# An antibody Fv against an ArnR1-like winged helix-turn-helix protein

The surface covered by this antibody had two parts: a helical face bearing aromatic, aliphatic and basic side chains, and a neighbouring pair of strands joined by a proline-containing loop. It belonged to an ArnR1-like winged helix-turn-helix domain-containing protein from a Nitrososphaerota archaeon.

Target sequence: MIRRSKLEVFMDIMKVVAEEREMRRTRIMYKANLAWKVLNEALDSMEKRGMLQSEETPSGVFVKLTPTGKEILDRFCEVESVFVERTDAAIQLMYPTTKMNALR

Starting Fv: VH: EVQLVESGGGLVQPGGSLRLSCAASGFTFSDYYMHWVRQATGKGLEWVSGINDKGKTFYPDSVKGRFTISRENAKNSLYLQMNSLRAGDTAVYYCARVISPYNGFYYYIDVWGQGTTVTVSS VL: DIQMTQSPSTLSASVGDRVTITCRASQSVEGFLAWYQQKPGKAPKLLIYKASTLQSGVPSRFSGSGSGTEFTLTISSLQPDDFATYYCKQGLSFGTFGQGTKVEIK

Structure prediction before any mutation:
Amino acid sequence: MIRRSKLEVFMDIMKVVAEEREMRRTRIMYKANLAWKVLNEALDSMEKRGMLQSEETPSGVFVKLTPTGKEILDRFCEVESVFVERTDAAIQLMYPTTKMNALR
Amino acid sequence: EVQLVESGGGLVQPGGSLRLSCAASGFTFSDYYMHWVRQATGKGLEWVSGINDKGKTFYPDSVKGRFTISRENAKNSLYLQMNSLRAGDTAVYYCARVISPYNGFYYYIDVWGQGTTVTVSS
Amino acid sequence: DIQMTQSPSTLSASVGDRVTITCRASQSVEGFLAWYQQKPGKAPKLLIYKASTLQSGVPSRFSGSGSGTEFTLTISSLQPDDFATYYCKQGLSFGTFGQGTKVEIK
């Protein structure tokens, strides 16, 4: 099975954390489908970069996006949507309706 | 061998104070979270305080403002200062070593002390 | 808060019996559950963590299973040394223990 790149892992984590105001680390692991060691390495790196912050309470450790992290996620989602639109257009260009009918 | 040995329990009147100690040996004490857990006679287990490896302290509402946990890493020692004691604080108090990988990913107590008894009675 | 409920509260069994104790969480704790054994007058002892991992030195007759909200502790062939009270605890927070299950040897 093909593993996600580090960038893909970071973005998946940020998307998951953004779903709620704050999220328990074990819930992030489950929703992002990551091994706990991989998640911890990613969270540590992202926190050191100021994208996330954590708070430990008697109920567990909860993670939220910083303002910087939210801005980075927003920019990434903008770029990602351009690629999705371009891919859809490329598929229509490659197989136009009249050409597909001619190939029949 | 990993060991935790509590001391300082005793009989005290309501409103009184008591200081518990826990001597740790056989492991790198400064690397671990440490908790206090109590058990009243015939009752279940109740968490009453925790301290992480960086010295941050945690308390449930039932003891907040009355109990103070602290540690002396140079002496491998954990402490619980208990003030304004009530009859409901009567219990065996256990020192507990906590495994918490990646500082709070999860929490398991893997080593317990033998316990020290605190009795709050007129 | 996540509540932990054990069943049964008390269980009587003979030496050699297979014994099963159940722990239910009010919310999913995923695989983060521990089992503790406590004999009268003694401190609790960790048996199992992460639902199914045996602590070093624990006899292989003990096993754990489950995930999410339902967990079991099984003693495959009860021994006289297994007379004790057993507690579950979820591992997501500092202090949520089950109320305990007392195992009595007939």

All structures and changes in binding described here were computed, and none was measured. Numbering runs sequentially along each chain. Antibody residues are marked VH or VL, and unmarked residues belong to the target.

In the starting model, VH CDR3 and VL CDR1 lay against the helical face, around Arg25, Thr26, Met29 and Trp36. VH Tyr33, VH Asn52 and VH Tyr107 hydrogen-bonded to Glu56 on a strand, while VH Trp47, VH Phe58 and VL Phe94 met Pro58 in the loop. Each candidate was made from the best design so far and compared with it.

## 1. VL F94Y

VL Phe94, in CDR3, rested against Thr57 and Pro58 and shared a backbone hydrogen bond with the proline. With tyrosine there, predicted affinity decreased. The complex could not be placed reliably, so poor accommodation of the added hydroxyl is only a possible explanation.

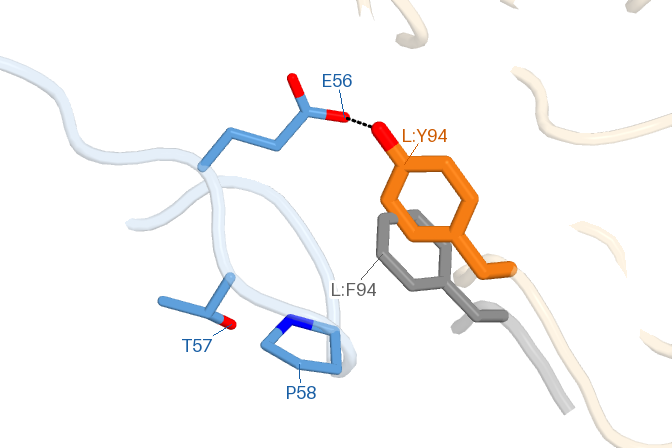
VL F94Y beside Glu56, Thr57 and Pro58, with the old side chain gray, the new one orange and the target's residues blue. These views use one predicted model apiece and draw its polar contacts as dashes; a bond that most other predictions lack is treated as absent in the text.

## 2. VH N103G, VH F105M and VL G31E

In VH CDR3, the backbone of VH Asn103 hydrogen-bonded to Arg25, and VH Phe105 contacted Arg25, Met29, Trp36 and Leu39. VL Gly31 had no persistent partner. Predicted binding was improved, and all three mutations were carried forward.

VH Gly103 kept the backbone bond, VH Met105 lay against Thr26, Met29 and Trp36, and VL Glu31 made no lasting contact. VL Phe94 lost touch with Thr57. A flexible methionine beside glycine may have let the loop settle better, but no mutation could be credited individually.

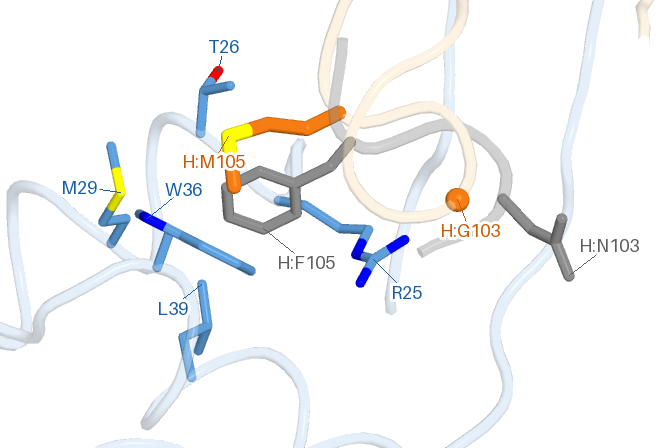
VH F105M and VH N103G with Arg25, Thr26, Met29, Trp36 and Leu39.

## 3. VH Y33F and VH Y107W

Both tyrosines hydrogen-bonded to Glu56, and VH Tyr33 also packed against it. Predicted affinity fell sharply, and no dependable structure emerged. Phenylalanine lacks the hydroxyl, and tryptophan holds its donor in a different place, so the carboxylate probably lost partners.

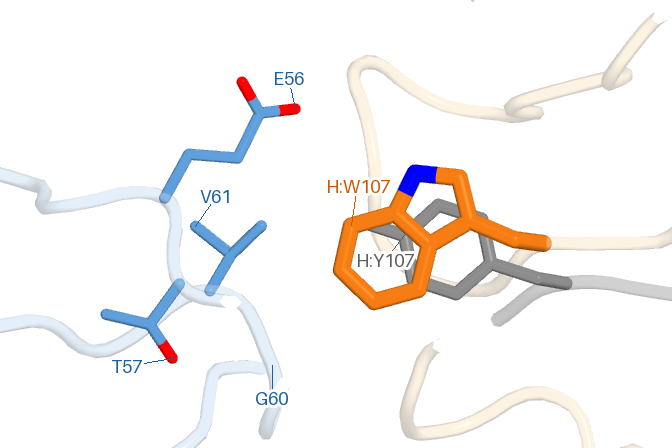
VH Y107W near Glu56, Thr57, Gly60 and Val61.

## 4. VH N52Q and VH G103F

VH Asn52 hydrogen-bonded to Glu56, and VH Gly103 to Arg25 through its backbone. This candidate was a poorer predicted binder. VH Gln52 still reached Glu56, but VH Phe103 lost the backbone bond and only grazed Arg25 and Val61. The ring may have disturbed the loop, although the longer amide could also have cost something.

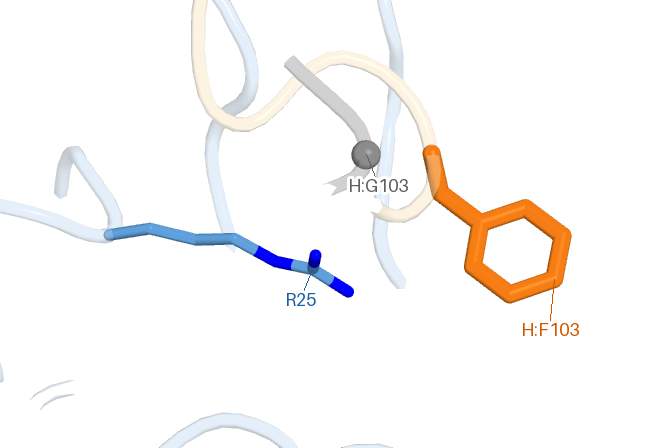
VH G103F next to Arg25.

## 5. VL F94W

VL Phe94 now touched Pro58, through packing and a backbone hydrogen bond. Tryptophan reduced predicted binding. It kept both interactions, and added packing on Glu56 and a hydrogen bond to the backbone of Thr57, so the contacts did not explain the loss. Taken with the tyrosine result, this suggested a site suited to nothing larger than phenylalanine.

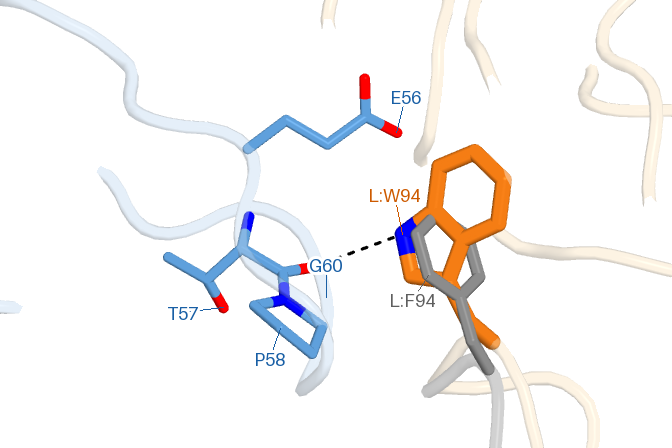
VL F94W with Glu56, Thr57, Pro58 and Gly60.

## 6. VH Y102D, VH Y107F and VL F32L

VH Tyr102 lay against Trp36, VH Tyr107 hydrogen-bonded to Glu56, and VL Phe32 touched Thr26. The result was a much poorer predicted binder, with an uncertain position on the target. Putting a charge beside Trp36 and removing a donor from Glu56 were both plausible causes.

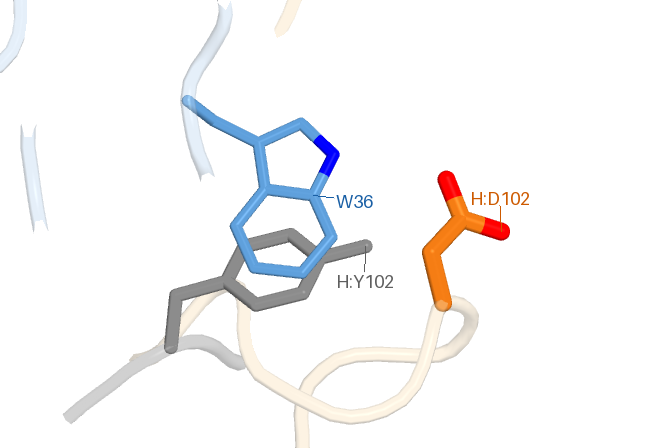
VH Y102D beside Trp36, with the variant laid onto the earlier design's pose.

## 7. VH F58L, VH Y59R and VL F94W

All three original residues met Pro58: VH Phe58 spanned Glu56 to Pro58, VH Tyr59 brushed the proline, and VL Phe94 packed and bonded there. Predicted binding was greatly reduced, and the model gave no trustworthy arrangement. Aromatic faces pack well on proline, so losing one ring while enlarging another may have spoiled the fit.

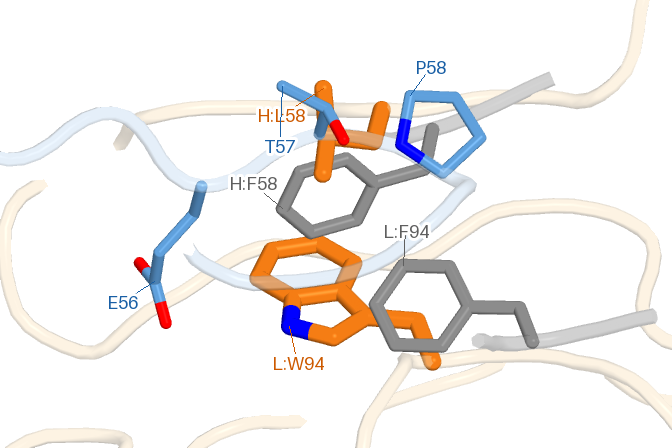
VH F58L and VL F94W around Glu56, Thr57 and Pro58.

## 8. VH Y33N, VH Y59G and VH Y107F

VH Tyr33 and VH Tyr107 were hydrogen-bond partners of Glu56, while VH Tyr59 lightly touched Pro58. A large decrease in predicted affinity followed, with no convincing pose. Asparagine is probably too short to stand in for tyrosine, and phenylalanine has no donor, which again pointed to Glu56.

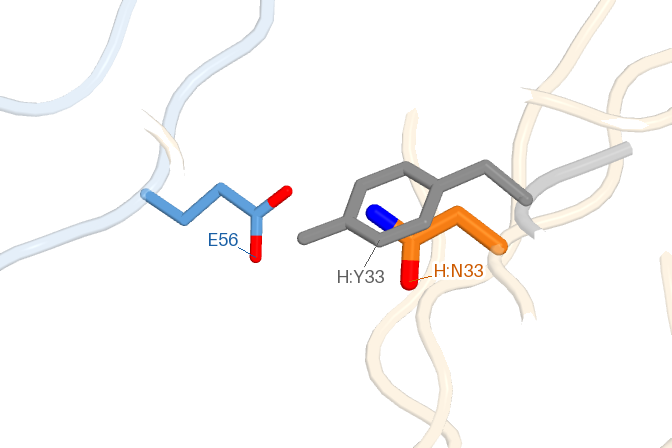
VH Y33N and Glu56.

## 9. VH F58Y and VL F94Y

These phenylalanines both packed on Pro58, with VH Phe58 also covering Glu56 and Thr57. Adding a hydroxyl to each made a far poorer predicted binder, which could not be placed with confidence. VL F94Y had been unfavorable alone in the starting design, so the share due to VH F58Y was unclear.

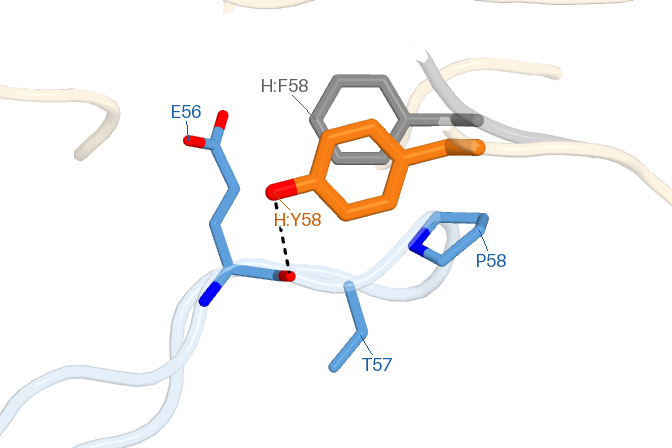
VH F58Y beside Glu56, Thr57 and Pro58.

## 10. VL E30Y and VL F32L

In VL CDR1, VL Glu30 only skimmed Thr26, Arg27 and Tyr30, and VL Phe32 packed on Thr26. Predicted affinity increased greatly, and this pair joined the best design so far.

VL Tyr30 packed against Thr26 and the target's Tyr30, while VL Leu32 scarcely reached Thr26. VH Met105 gained packing on Arg25 and a backbone hydrogen bond to Thr26, and the backbone of VH Tyr102 bonded to Asn40. VL Leu92 lost its backbone bond to Arg24. The new ring probably covered the helix better, and the smaller leucine may have let VH CDR3 reseat, but their effects were not separated.

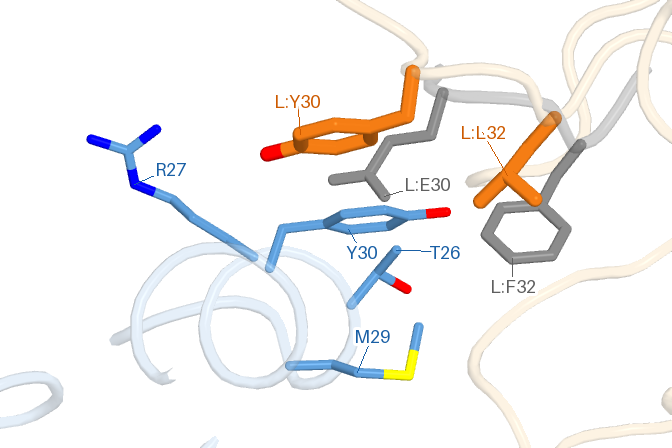
VL E30Y and VL F32L with the target's Thr26, Arg27, Met29 and Tyr30.

## 11. VH Y106F

VH Tyr106, in CDR3, had no regular contact with the target. Predicted binding was essentially unchanged without its hydroxyl. The phenylalanine likewise found no partner, and the tyrosine was retained.

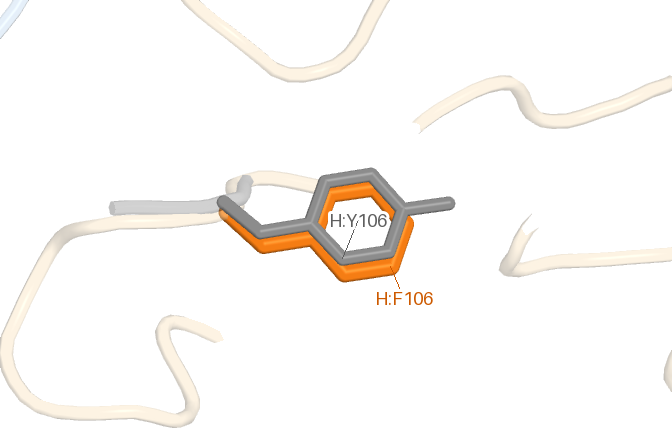
VH Y106F, with no target residue close enough to be drawn.

## 12. VH F58E

VH Phe58, in CDR2, lay along Glu56, Thr57 and Pro58. Predicted affinity decreased with glutamate, which touched only Pro58. VH CDR3 contacts also shifted: VH Tyr102 moved its backbone bond from Asn40 to Arg25 and packed on Lys37 and Asn40, while VH Met105 lost packing on Thr26. Loss of the broad ring probably mattered, perhaps compounded by repulsion from Glu56.

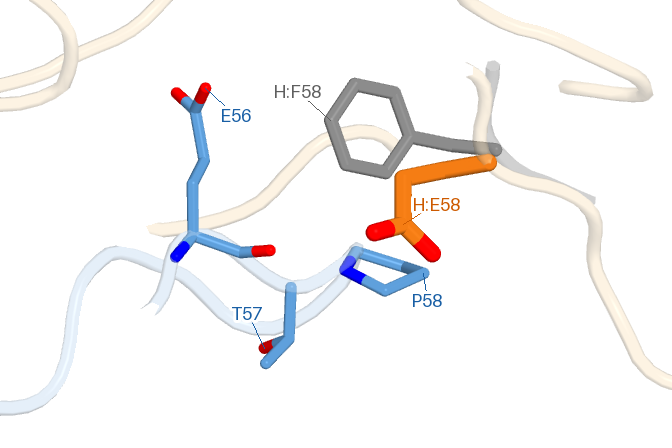
VH F58E with Glu56, Thr57 and Pro58.

## 13. VH Y102W

VH Tyr102 packed on Trp36 and hydrogen-bonded to Asn40 through its backbone. The tryptophan candidate was a better predicted binder and became the best design so far. It preserved both interactions and extended to Met29, although VH Met105 stopped packing on Thr26. The larger indole probably covered more of this hydrophobic patch.

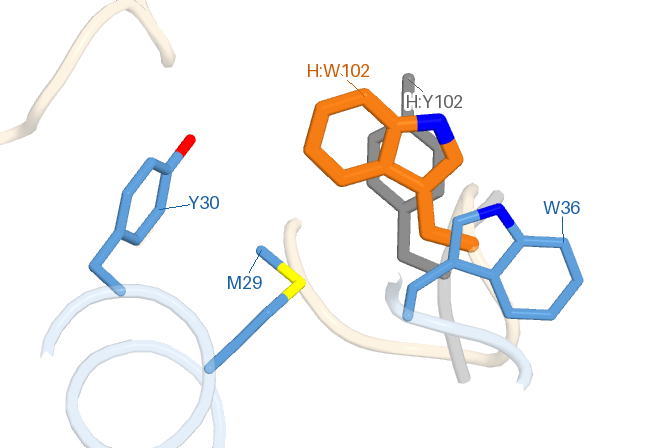
VH Y102W near Met29, Tyr30 and Trp36.

## 14. VH M105F and VL E31D

By now VH Met105 packed on Arg25, Met29 and Leu39, with a backbone bond to Thr26, and VL Glu31 hydrogen-bonded to Tyr30. Changing both reduced predicted binding.

VH Phe105 kept the backbone bond and touched Arg25, Trp36, Leu39 and Asn40. Neither it nor VH Trp102 packed on Met29, despite new contacts from VH Trp102 to Lys37 and VH Tyr106 to Trp36. The shorter VL Asp31 merely brushed Tyr30. Either the uncovered methionine or the missing hydrogen bond could have been responsible.

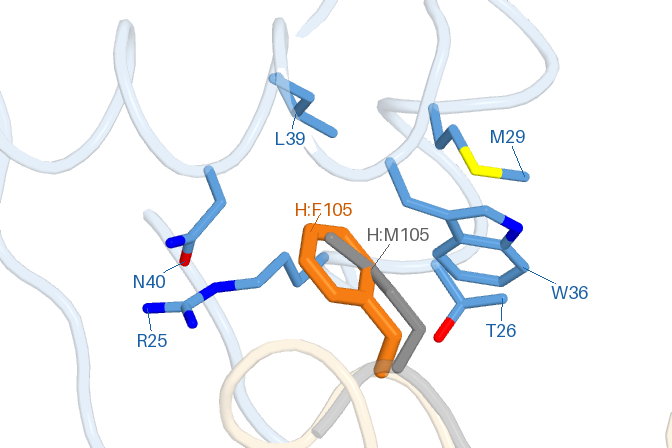
VH M105F among Arg25, Thr26, Met29, Trp36, Leu39 and Asn40.

## 15. VH Y106F

VH Tyr106 still lacked a steady partner, but the loop now carried VH Trp102. In this setting, predicted affinity decreased. The phenylalanine made no lasting target contact either, leaving the difference from candidate 11 unexplained.

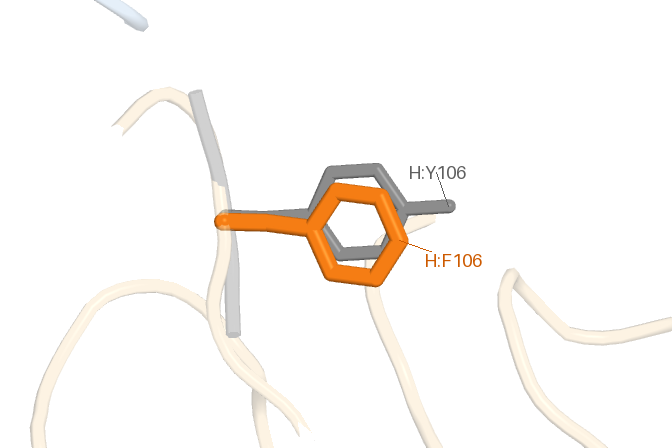
VH Y106F, with no target residue near enough to appear.

## 16. VH Y59V, VH G104L and VL S93V

VH Tyr59 grazed Pro58, the backbone of VH Gly104 hydrogen-bonded to Arg25, and VL Ser93 touched Ser59. Together the mutations gave a poorer predicted binder. VH Val59 had no stable contact, VL Val93 still met Ser59, and VH Leu104 packed on Val61 but lost the Arg25 bond. That bond may depend on a backbone shape that glycine adopts easily.

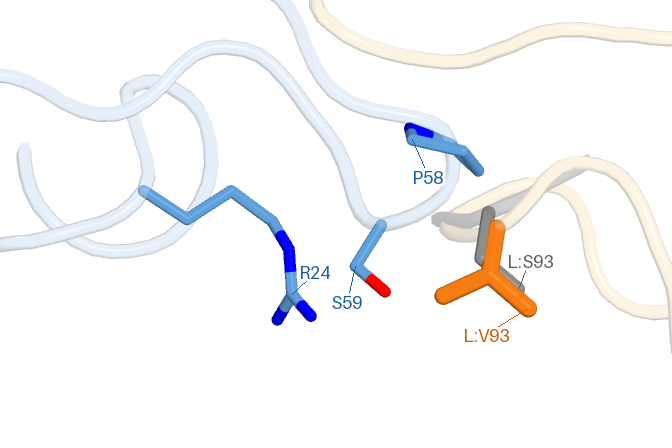
VL S93V with Arg24, Pro58 and Ser59.

## 17. VH F58Y, VH M105A and VL S93Y

VH Phe58 covered Glu56 to Pro58, VH Met105 packed on Arg25, Met29 and Leu39, and VL Ser93 met Ser59. Predicted binding was strongly reduced.

VH Tyr58 added a hydrogen bond to Glu56, and VL Tyr93 reached Pro58 as well as Ser59. VH Ala105 kept the backbone bond to Thr26 but packed only on Trp36, and VH Trp102 lost Met29. Reduced packing on the helices was a likely cause, though the tyrosines may also have crowded the target's loop.

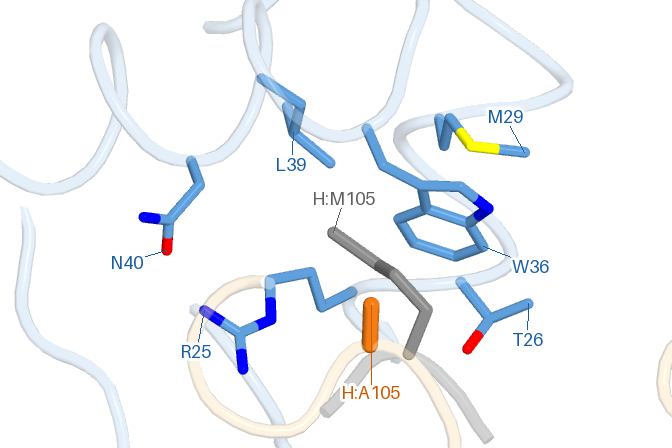
VH M105A with Arg25, Thr26, Met29, Trp36, Leu39 and Asn40.

## The final design

Candidate 13 was the best overall, a far better predicted binder than the starting Fv, with a confidently modelled interface. It carried VH Y102W, N103G and F105M, and VL E30Y, G31E and F32L.

Final Fv: VH: EVQLVESGGGLVQPGGSLRLSCAASGFTFSDYYMHWVRQATGKGLEWVSGINDKGKTFYPDSVKGRFTISRENAKNSLYLQMNSLRAGDTAVYYCARVISPWGGMYYYIDVWGQGTTVTVSS VL: DIQMTQSPSTLSASVGDRVTITCRASQSVYELLAWYQQKPGKAPKLLIYKASTLQSGVPSRFSGSGSGTEFTLTISSLQPDDFATYYCKQGLSFGTFGQGTKVEIK

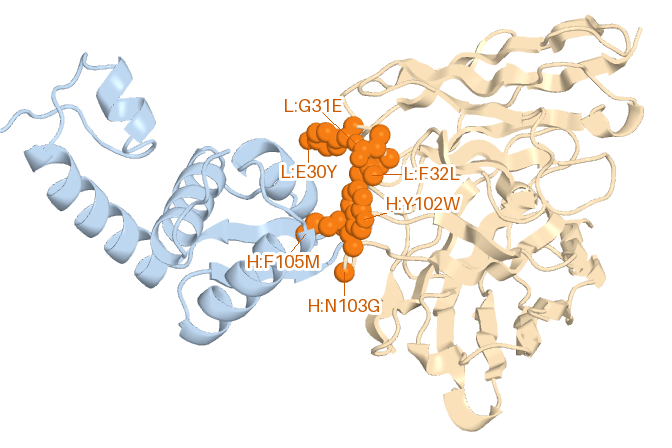
The whole final complex, with the target pale blue, the binder pale orange and side chains that differ from the start as orange spheres.

## What this target wants from a binder

On the strands and loop, the predictions favored the original residues. VH Tyr33, VH Asn52 and VH Tyr107 supplied donors to Glu56, while VH Lys56 bonded to its backbone and formed a salt bridge with Glu55. Pro58 was best served by plain phenyl rings at VH 58 and VL 94, alongside VH Trp47.

On the helical face, they favored tryptophan at VH 102, over Met29 and Trp36. Support for the other choices came from grouped mutations: glycines at VH 103 and 104 offering backbone to Arg25, flexible methionine at VH 105, and tyrosine, glutamate and leucine at VL 30 to 32, by Thr26 and Tyr30.

The predictions argued against replacing the tyrosines around Glu56, enlarging VL Phe94, putting an acid at VH 58, adding bulk at the glycines or trimming VH Met105. Extra contacts alone did not ensure higher predicted affinity, and even VH Tyr106, without a steady target partner, was best left in place.